# Mutations in an antibody Fv modelled against an Lrp/AsnC ligand-binding domain

The starting design is an antibody Fv that sits on a largely acidic, helical face of an Lrp/AsnC ligand binding domain-containing protein from Tateyamaria omphalii.

Target: MTTCVFIQIRCRPGSTYKVAEEIALREIHSELYSTSGDYDLLTKVYIPEGQDVGKYINDELLDIEGIERSLTTMTFKVF

Starting design: VH: EVKLQESGGGLVQPGGSLKLSCATSGFNIEEANLYWVRQTPEKRLEWVAYITYVFGYIYYPDTVKGRFTISRDNAKNTLYLQMSRLKSEDTAMYYCARFRFPSNRTYWGQGTTVTVSS VL: DIVLTQSPSSLSASLGDTITITCHASQNVNNRLSWYQQKPGNIPKLLIYKASNLHTGVPSRFSGSGSGTGFTLTISSLQPEDIATYYCQQSRQSPRTFGGGTKLEIK

In silico complex, binder last:
């Protein structure tokens, strides 16, 4: 069973485009948007079956240069 | 099964142009990042261009920026590299490739040779 | 760009030897370093990803180690089929870059 999560990412000033490019190159996301407000990017990620969600995100996403913080939202059901 | 096959290489004079094609099969080209990589006669590997499937983000190194154009035709499952104002330094074997970073899956075509000689 | 410097550029060794190849990154790449093997006449083949993980089907006599800026590929019990050029490659940031290659010959 593949877990779907949404991750809001706040980037260091001036880094948002570079962070978005790196996310795209890693192919870990299914969708990626720029957003307004406290966060700069919103990405949808399917977590591979058998992976710890927190560890996967830390290992595959959060080492990108320019990320200041992130907020992960778990999903349970698609309507 | 993933397959990539390059074509369009050949001998060209400095200042000339070539368009390379990469026929793809076995995956959805619309959901793949795709790459051109060249190997020089000295056996150095160099990224030449890539295009992401999200936003169609395109990268070129300074050595080819302004001279090479990567594109794809999703309906034909084909990746292209338009090369212009070719220099002798562009002589290489040109591969199209799919790299899934950080995954352990990499796919290369067999390559097509470009020789720029006067 | 992150420059990867491989050492040595070439080496010659005997069957059964253990050899090491190093790759130095000009900037921190965490563990995002891969090793490729290119046998004569063939396309490059992934050996190791994320510094130390063997790709499926790669013999266990290949191993990788390191993090940050210093990385090592070790090949033990050298076999005739190990004649190849070996490349490191970083995927920590754009643009991805390759090392200059290490040519391995077996006496």
């Amino acid at each position: 069973m593949t877990t779907c999560v949404f991750i809001q990412i706040r980037c260091r000033p001036g880094s948002t485009y570079k962070v978005a490019e790196e996310i795209a190159l890693r192919e870990i996301h299914s969708e990626l948007y720029s957003t307004s407000g406290d966060y700069d990017l919103l990405t949808k990620v399917y977590i591979p079956e058998g992976q710890d969600v927190g560890k996967y995100i830390n290992d595959e996403l959060l080492d990108i240069e320019g990320i200041e913080r992130s907020l992960t939202t778990m999903t349970f059901k698609v309507f | 099964e993933v397959k990539l096959q390059e074509s369009g290489g050949g001998l060209v004079q400095p200042g000339g142009s070539l368009k390379l094609s990469c026929a793809t099969s076995g995956f959805n080209i619309e959901e793949a990042n795709l790459y051109w990589v060249r190997q020089t006669p000295e056996k150095r590997l160099e990224w030449v261009a890539y295009i992401t499937y999200v936003f169609g983000y395109i990268y070129y190194p300074d050595t080819v920026k302004g001279r090479f154009t990567i594109s794809r035709d999703n309906a034909k499952n084909t990746l292209y590299l338009q090369m212009s104002r070719l220099k002798s330094e562009d002589t290489a074997m040109y591969y199209c490739a799919r790299f899934r970073f950080p995954s352990n899956r990499t796919y290369w075509g067999q390559g097509t040779t470009v020789t720029v000689s006067s | 760009d992150i420059v990867l410097t491989q050492s040595p550029s070439s080496l010659s060794a005997s069957l059964g030897d253990t050899i090491t190849i190093t790759c130095h990154a000009s900037q921190n790449v965490n563990n995002r370093l891969s090793w490729y093997q290119q046998k004569p006449g063939n396309i490059p083949k992934l050996l190791i990803y994320k510094a130390s993980n063997l790709h499926t089907g790669v013999p266990s006599r290949f191993s990788g180690s390191g993090s940050g800026t210093g990385f090592t590929l070790t090949i033990s019990s050298l076999q005739p089929e190990d004649i190849a050029t070996y490349y490191c490659q970083q995927s920590r940031q754009s643009p991805r870059t390759f090392g200059g290659g290490t040519k391995l010959e077996i006496k």

Numbering is sequential along each chain, and residues without a heavy-chain or light-chain label belong to the target. All structures and outcomes are computed from modelled interfaces, not measured.

Heavy-chain Tyr35, Tyr50 and Thr52 gather around target Leu25, while light-chain Arg32, Lys50, Arg92 and Arg96 form salt bridges with target Glu22, Glu60, Asp63 and Glu65. Each round mutates the best design so far, called the parent.

## Round 1: heavy-chain phenylalanine 101 to glutamine; light-chain serine 94 to arginine and arginine 96 to aspartate

This combination is a predicted loss for binding. Light-chain Arg94 pairs with Glu22, but light-chain Asp96 gives up the arginine's contacts with Glu22 and Leu25. Heavy-chain Gln101 rests against Arg26. An acid may be unwelcome near Glu22, although no mutation is isolated.

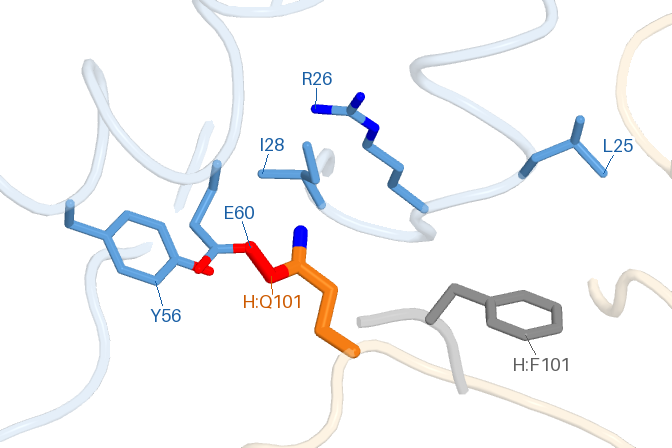
Heavy-chain phenylalanine 101 (old, gray) to glutamine (new, orange), with target residues including Leu25 and Arg26 in blue. Dashes in these pictures mark polar contacts in a single prediction; the text counts only contacts that most of the models share.

## Round 2: heavy-chain asparagine 104 to tyrosine

The binder bearing this tyrosine is predicted to engage the target more tightly, and becomes the parent. Neither side chain holds a steady target contact, so the effect may be indirect. The backbones of heavy-chain Phe101 and light-chain Arg92 gain hydrogen bonds to Glu27 and Arg26 respectively, while heavy-chain Arg98 loses its Glu27 salt bridge.

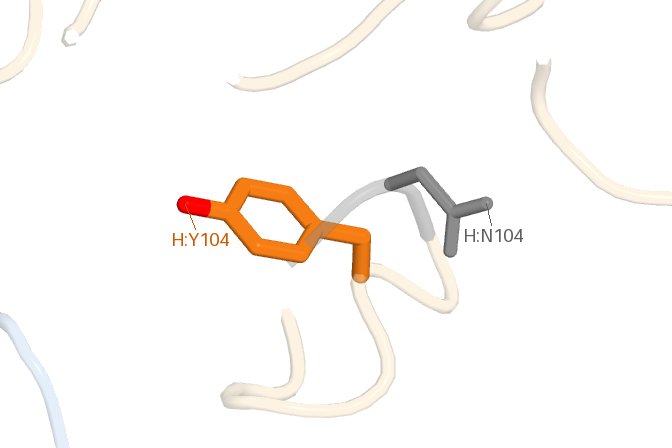
Heavy-chain asparagine 104 to tyrosine, with no target residue near enough to draw.

## Round 3: heavy-chain phenylalanine 101 to asparagine; light-chain glutamine 93 to histidine

Weaker binding is computed for this pair. Heavy-chain Asn101 hydrogen-bonds to the Leu25 backbone but loses the phenylalanine's contacts with Glu27, perhaps a poor exchange. Light-chain residue 93 only grazes the target in either form.

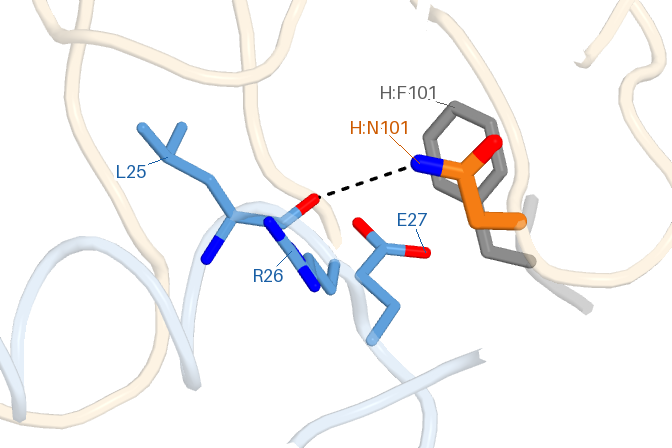
Heavy-chain phenylalanine 101 to asparagine, beside target Leu25, Arg26 and Glu27.

## Round 4: heavy-chain tyrosine 57 to serine and phenylalanine 101 to serine

These serines count as a predicted loss. Heavy-chain Ser57 hydrogen-bonds to Glu21 but lacks the ring that lay against Tyr17, Ala20 and Glu21. Heavy-chain Ser101 makes backbone hydrogen bonds yet stops packing against Glu27. The polar contacts apparently cannot replace two aromatic surfaces.

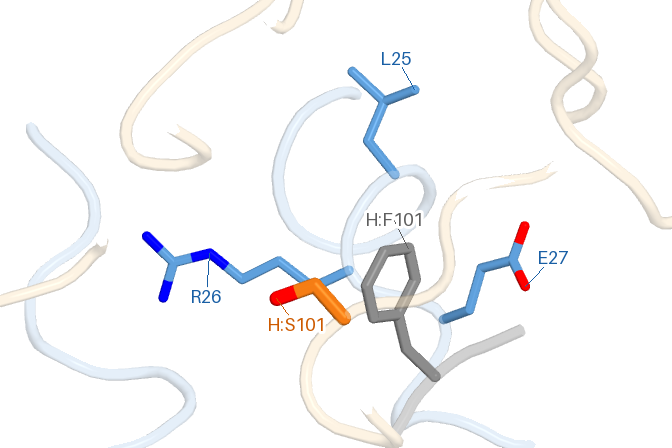
Heavy-chain phenylalanine 101 to serine, beside target Leu25, Arg26 and Glu27.

## Round 5: heavy-chain phenylalanine 99 to arginine

With this arginine, the binder is expected to hold the target less tightly than the parent does. Both side chains merely brush Glu27, and no salt bridge forms. The backbone hydrogen bonds gained in round 2 disappear, suggesting a disturbed CDR-H3 loop.

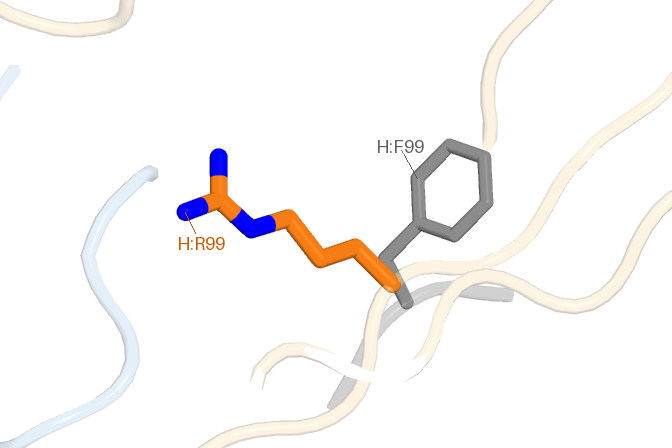
Heavy-chain phenylalanine 99 to arginine, with no target residue close enough to show.

## Round 6: heavy-chain tyrosine 57 to lysine

Much weaker binding is computed for the lysine. The tyrosine covers Tyr17, Ala20 and Glu21, whereas the mutant cannot be placed reliably on the target. A flexible positive charge seems no substitute for the ring, even beside a glutamate.

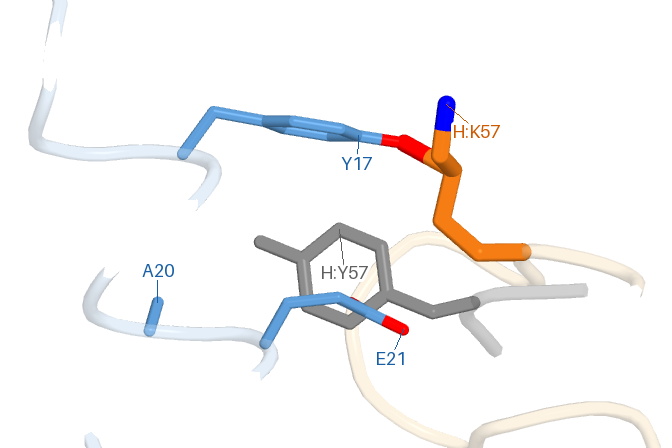
Heavy-chain tyrosine 57 to lysine, with target Tyr17, Ala20 and Glu21.

## Round 7: heavy-chain tyrosine 35 to lysine; light-chain arginine 32 to glycine

This pair is a large predicted loss. It removes both heavy-chain Tyr35's packing against Leu25 and light-chain Arg32's salt bridges to Glu60 and Asp63, and the model finds no dependable binding orientation. Either mutation could be responsible.

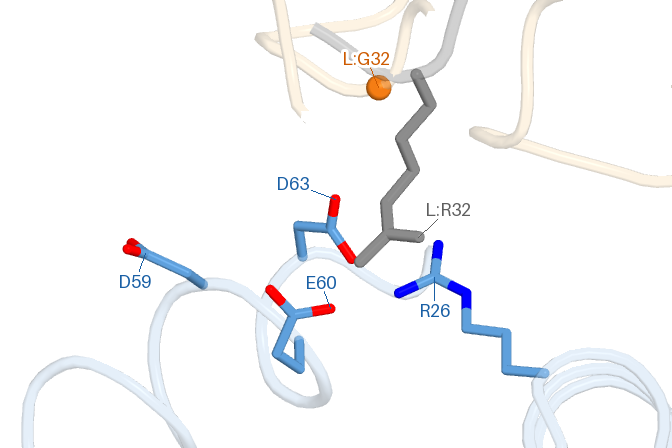
Light-chain arginine 32 to glycine, with target Arg26, Asp59, Glu60 and Asp63.

## Round 8: heavy-chain threonine 52 to serine, phenylalanine 99 to glutamine and phenylalanine 101 to tyrosine

This binder is predicted to engage the target far less tightly. Heavy-chain Ser52, lacking threonine's methyl group, loses Ala24 and Leu25. Heavy-chain Gln99 makes no steady contact, and heavy-chain Tyr101 only skims Leu25 and Arg26. Reduced packing probably contributes.

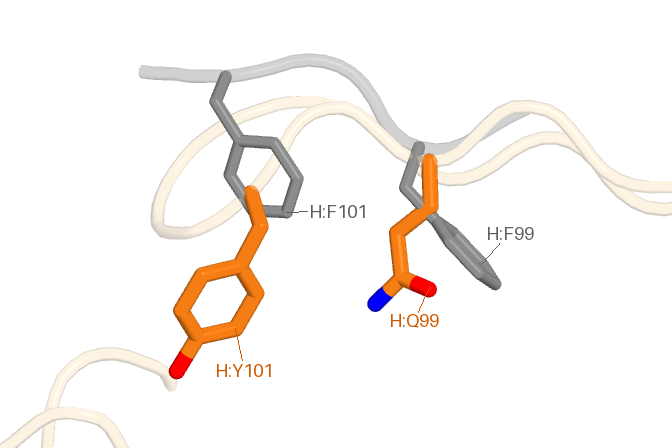
Heavy-chain phenylalanine 101 to tyrosine and phenylalanine 99 to glutamine, with the old binder overlaid on the new pose and no target residue within drawing range.

## Round 9: heavy-chain threonine 52 to leucine and phenylalanine 55 to tryptophan

Tighter binding is computed for this pair, and both mutations carry forward. Heavy-chain Leu52 keeps Ala24 and Leu25 and also reaches Glu21, while heavy-chain Trp55 keeps Ala20 but leaves Leu32. Light-chain Ser94 gains a hydrogen bond to Glu21. Fuller nonpolar coverage of the helix may explain the gain, which belongs to the pair.

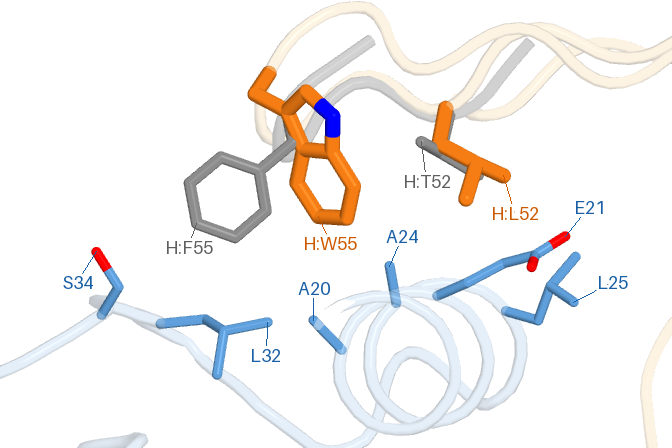
Heavy-chain threonine 52 to leucine and phenylalanine 55 to tryptophan, with target Ala20, Glu21, Ala24 and Leu25.

## Round 10: heavy-chain proline 102 to lysine; light-chain arginine 92 to lysine and arginine 96 to tyrosine

This trio is a predicted gain and forms the new parent. Heavy-chain Lys102 reaches Glu27, which the proline did not. Light-chain Lys92 keeps Asp63 but loses the Glu65 salt bridge. Light-chain Tyr96 trades its Glu22 salt bridge for a hydrogen bond and packs against Glu22 and Leu25. Neither light-chain position now holds a like charge close to Arg26, which may help.

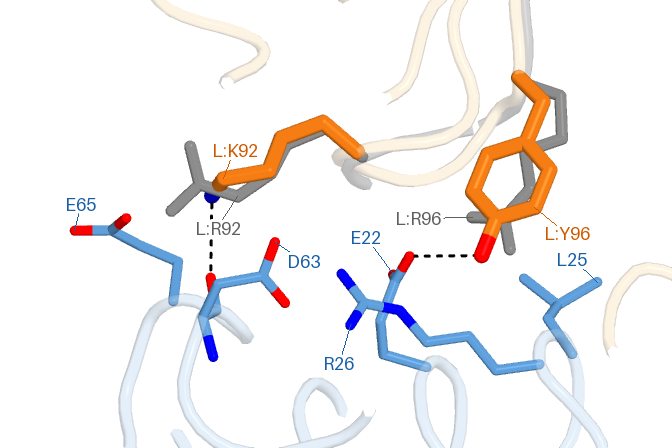
Light-chain arginine 92 to lysine and arginine 96 to tyrosine, with target Glu22, Leu25, Arg26 and Asp63.

## Round 11: heavy-chain tyrosine 53 to leucine; light-chain asparagine 30 to glutamate and serine 94 to threonine

The binder bearing these mutations is expected to bind far less tightly. Light-chain Glu30 forfeits the hydrogen bond to Asp63, plausibly because the acids repel. Light-chain Thr94 adds packing but loses the serine's side-chain hydrogen bonds to Glu21 and Glu22. Heavy-chain Leu53 loses only a glancing contact with His29.

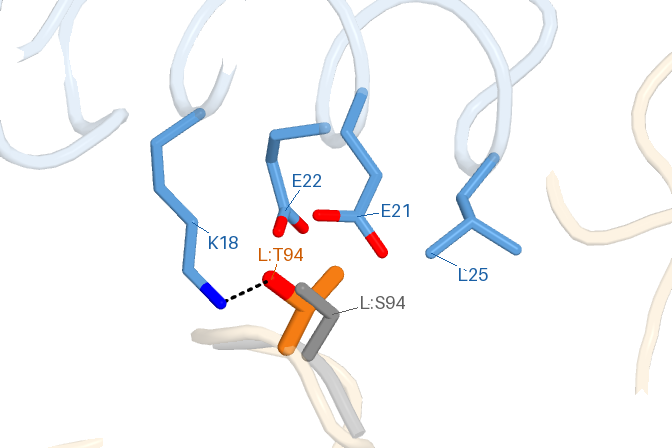
Light-chain serine 94 to threonine, among target Lys18, Glu21, Glu22 and Leu25.

## Round 12: heavy-chain asparagine 33 to proline and phenylalanine 99 to isoleucine; light-chain glutamine 93 to histidine

Computed binding is essentially unaltered, and the parent stays. Heavy-chain Pro33 exchanges a hydrogen bond to the Ala24 backbone for packing against Glu27, and light-chain His93 meets Glu65. Heavy-chain Ile99 remains peripheral. Gains and losses may cancel.

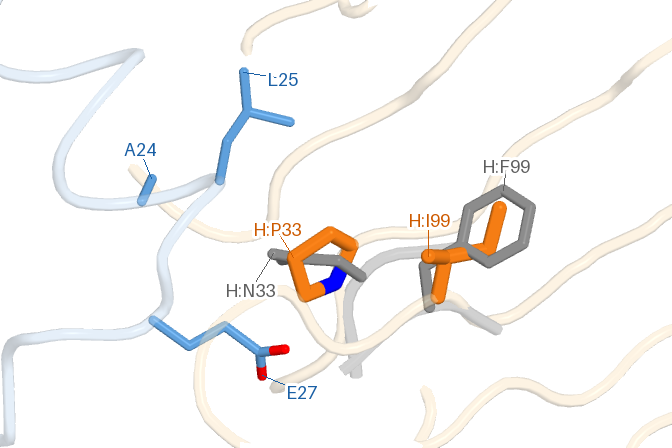
Heavy-chain asparagine 33 to proline and phenylalanine 99 to isoleucine, with target Ala24, Leu25 and Glu27.

## Round 13: light-chain lysine 92 to aspartate

The aspartate is a large predicted loss. It gains a salt bridge with Arg26 but loses the lysine's packing and hydrogen bond at Asp63, and sets a negative charge beside that acid. Suiting Asp63 appears to matter more here than pairing with Arg26.

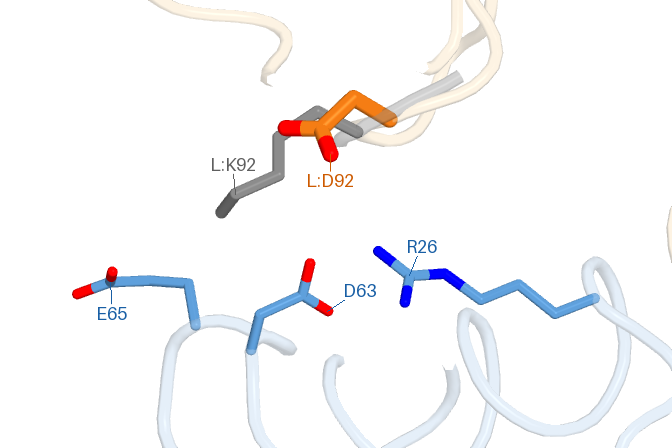
Light-chain lysine 92 to aspartate, with target Arg26, Asp63 and Glu65.

## Round 14: heavy-chain tyrosine 53 to lysine; light-chain glutamine 93 to serine

This binder is predicted to engage the target about as tightly as the parent, which is retained. Heavy-chain Lys53 settles against His29, and light-chain Ser93 just brushes Lys18 and Glu22. Both positions seem peripheral and tolerant.

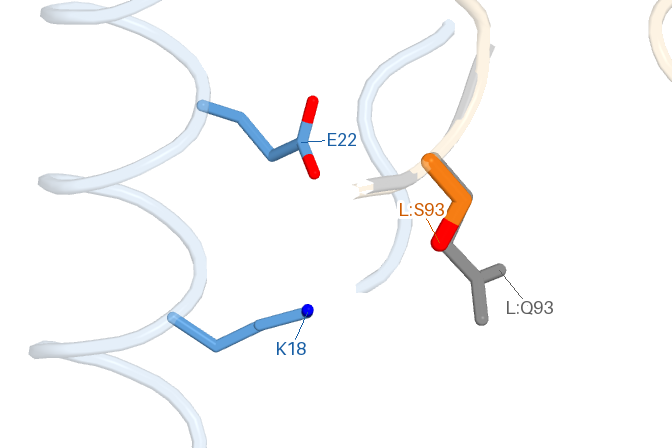
Light-chain glutamine 93 to serine, near target Lys18 and Glu22.

## Round 15: heavy-chain asparagine 33 to methionine and arginine 100 to lysine

Weaker binding is computed for these two mutations. Heavy-chain Met33 replaces the hydrogen bond to Ala24 with packing on Ala24, Leu25 and Glu27, while heavy-chain Lys100 loses the Glu27 salt bridge. Heavy-chain Leu52, Val54 and Tyr57 also lose contacts, so the methionine may displace CDR-H2.

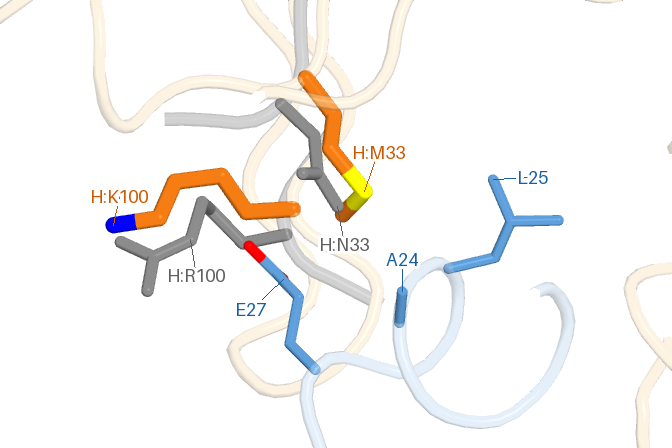
Heavy-chain asparagine 33 to methionine and arginine 100 to lysine, with target Ala24, Leu25 and Glu27.

## Round 16: heavy-chain leucine 52 to phenylalanine

The phenylalanine ranks as a predicted loss. It keeps Glu21 and Leu25 but misses Ala24, and heavy-chain Tyr50 loses its hydrogen bond to Glu21. The ring is probably too bulky for this site.

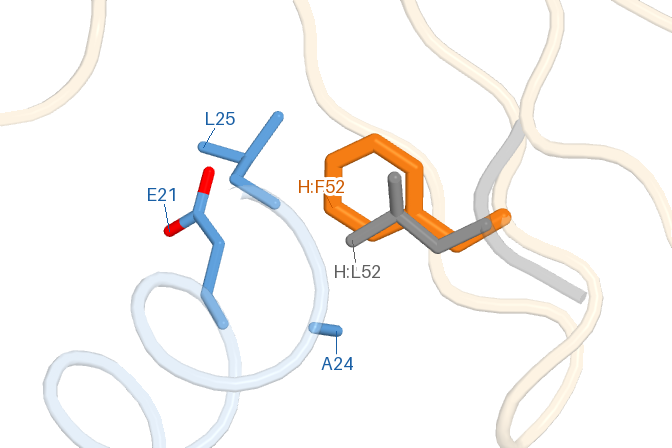
Heavy-chain leucine 52 to phenylalanine, against target Glu21, Ala24 and Leu25.

## Round 17: heavy-chain valine 54 to aspartate and arginine 100 to isoleucine

This binder is expected to match the parent in affinity, and is not carried forward. Heavy-chain Asp54 adds a hydrogen bond to His29, while heavy-chain Ile100 gives up the Glu27 salt bridge. Either that bridge matters little or the mutations offset each other.

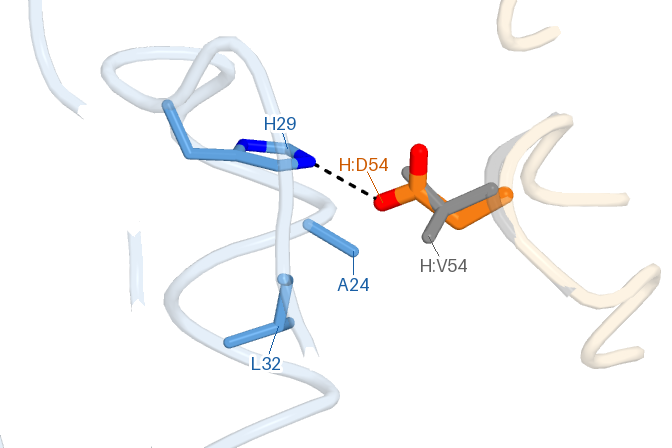
Heavy-chain valine 54 to aspartate, with target Ala24, His29 and Leu32.

## Round 18: light-chain serine 94 to arginine

Weaker binding is computed for the arginine. It forms a salt bridge with Glu21 but sacrifices the serine's side-chain hydrogen bonds to Lys18, Glu21 and Glu22. A small hydroxyl group seems to fit this polar cluster better.

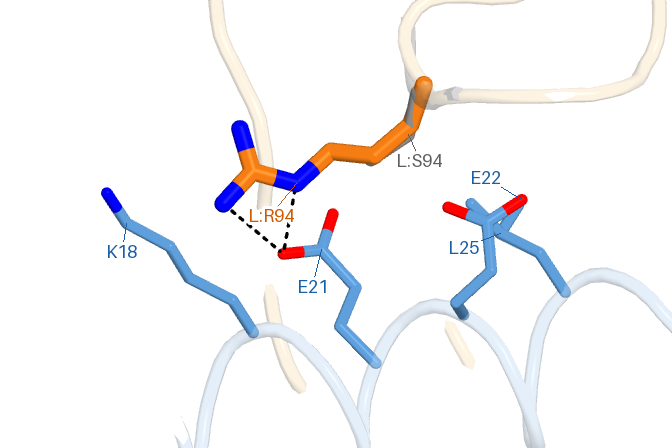
Light-chain serine 94 to arginine, among target Lys18, Glu21, Glu22 and Leu25.

## The final design

The best design comes from round 10 and is predicted to bind far better than the start, with a confidently modelled interface. It carries heavy-chain Leu52, Trp55, Lys102 and Tyr104, and light-chain Lys92 and Tyr96.

Final design: VH: EVKLQESGGGLVQPGGSLKLSCATSGFNIEEANLYWVRQTPEKRLEWVAYILYVWGYIYYPDTVKGRFTISRDNAKNTLYLQMSRLKSEDTAMYYCARFRFKSYRTYWGQGTTVTVSS VL: DIVLTQSPSSLSASLGDTITITCHASQNVNNRLSWYQQKPGNIPKLLIYKASNLHTGVPSRFSGSGSGTGFTLTISSLQPEDIATYYCQQSKQSPYTFGGGTKLEIK

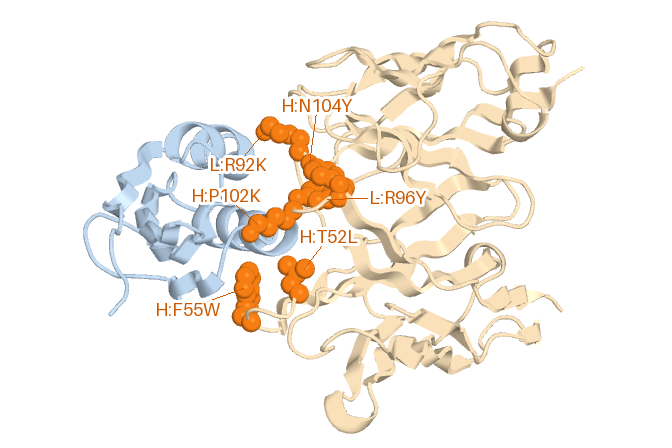
The whole final complex, with the target pale blue, the binder pale orange and the mutated side chains as orange spheres.

## What this target wants from a binder

The predictions favor nonpolar and aromatic cover over target Ala20, Glu21, Ala24 and Leu25, supplied by heavy-chain Tyr35, Tyr50, Trp55 and Tyr57, light-chain Tyr96, and a medium-sized leucine at heavy-chain 52. They favor a small serine at light-chain 94 to hydrogen-bond with Lys18, Glu21 and Glu22. The acidic patch at Glu60 and Asp63 is met by basic light-chain Arg32, Lys50 and Lys92 and neutral light-chain Asn30.

In CDR-H3, the predictions favor tyrosine at heavy-chain 104, apparently indirectly, and phenylalanine at heavy-chain 101, although its replacements are never tested alone. They disfavor acids facing Asp63, loss of the ring at heavy-chain 57, and arginine at heavy-chain 99 or light-chain 94. Even on this acidic face, a new salt bridge is not worth displacing a side chain that already fits.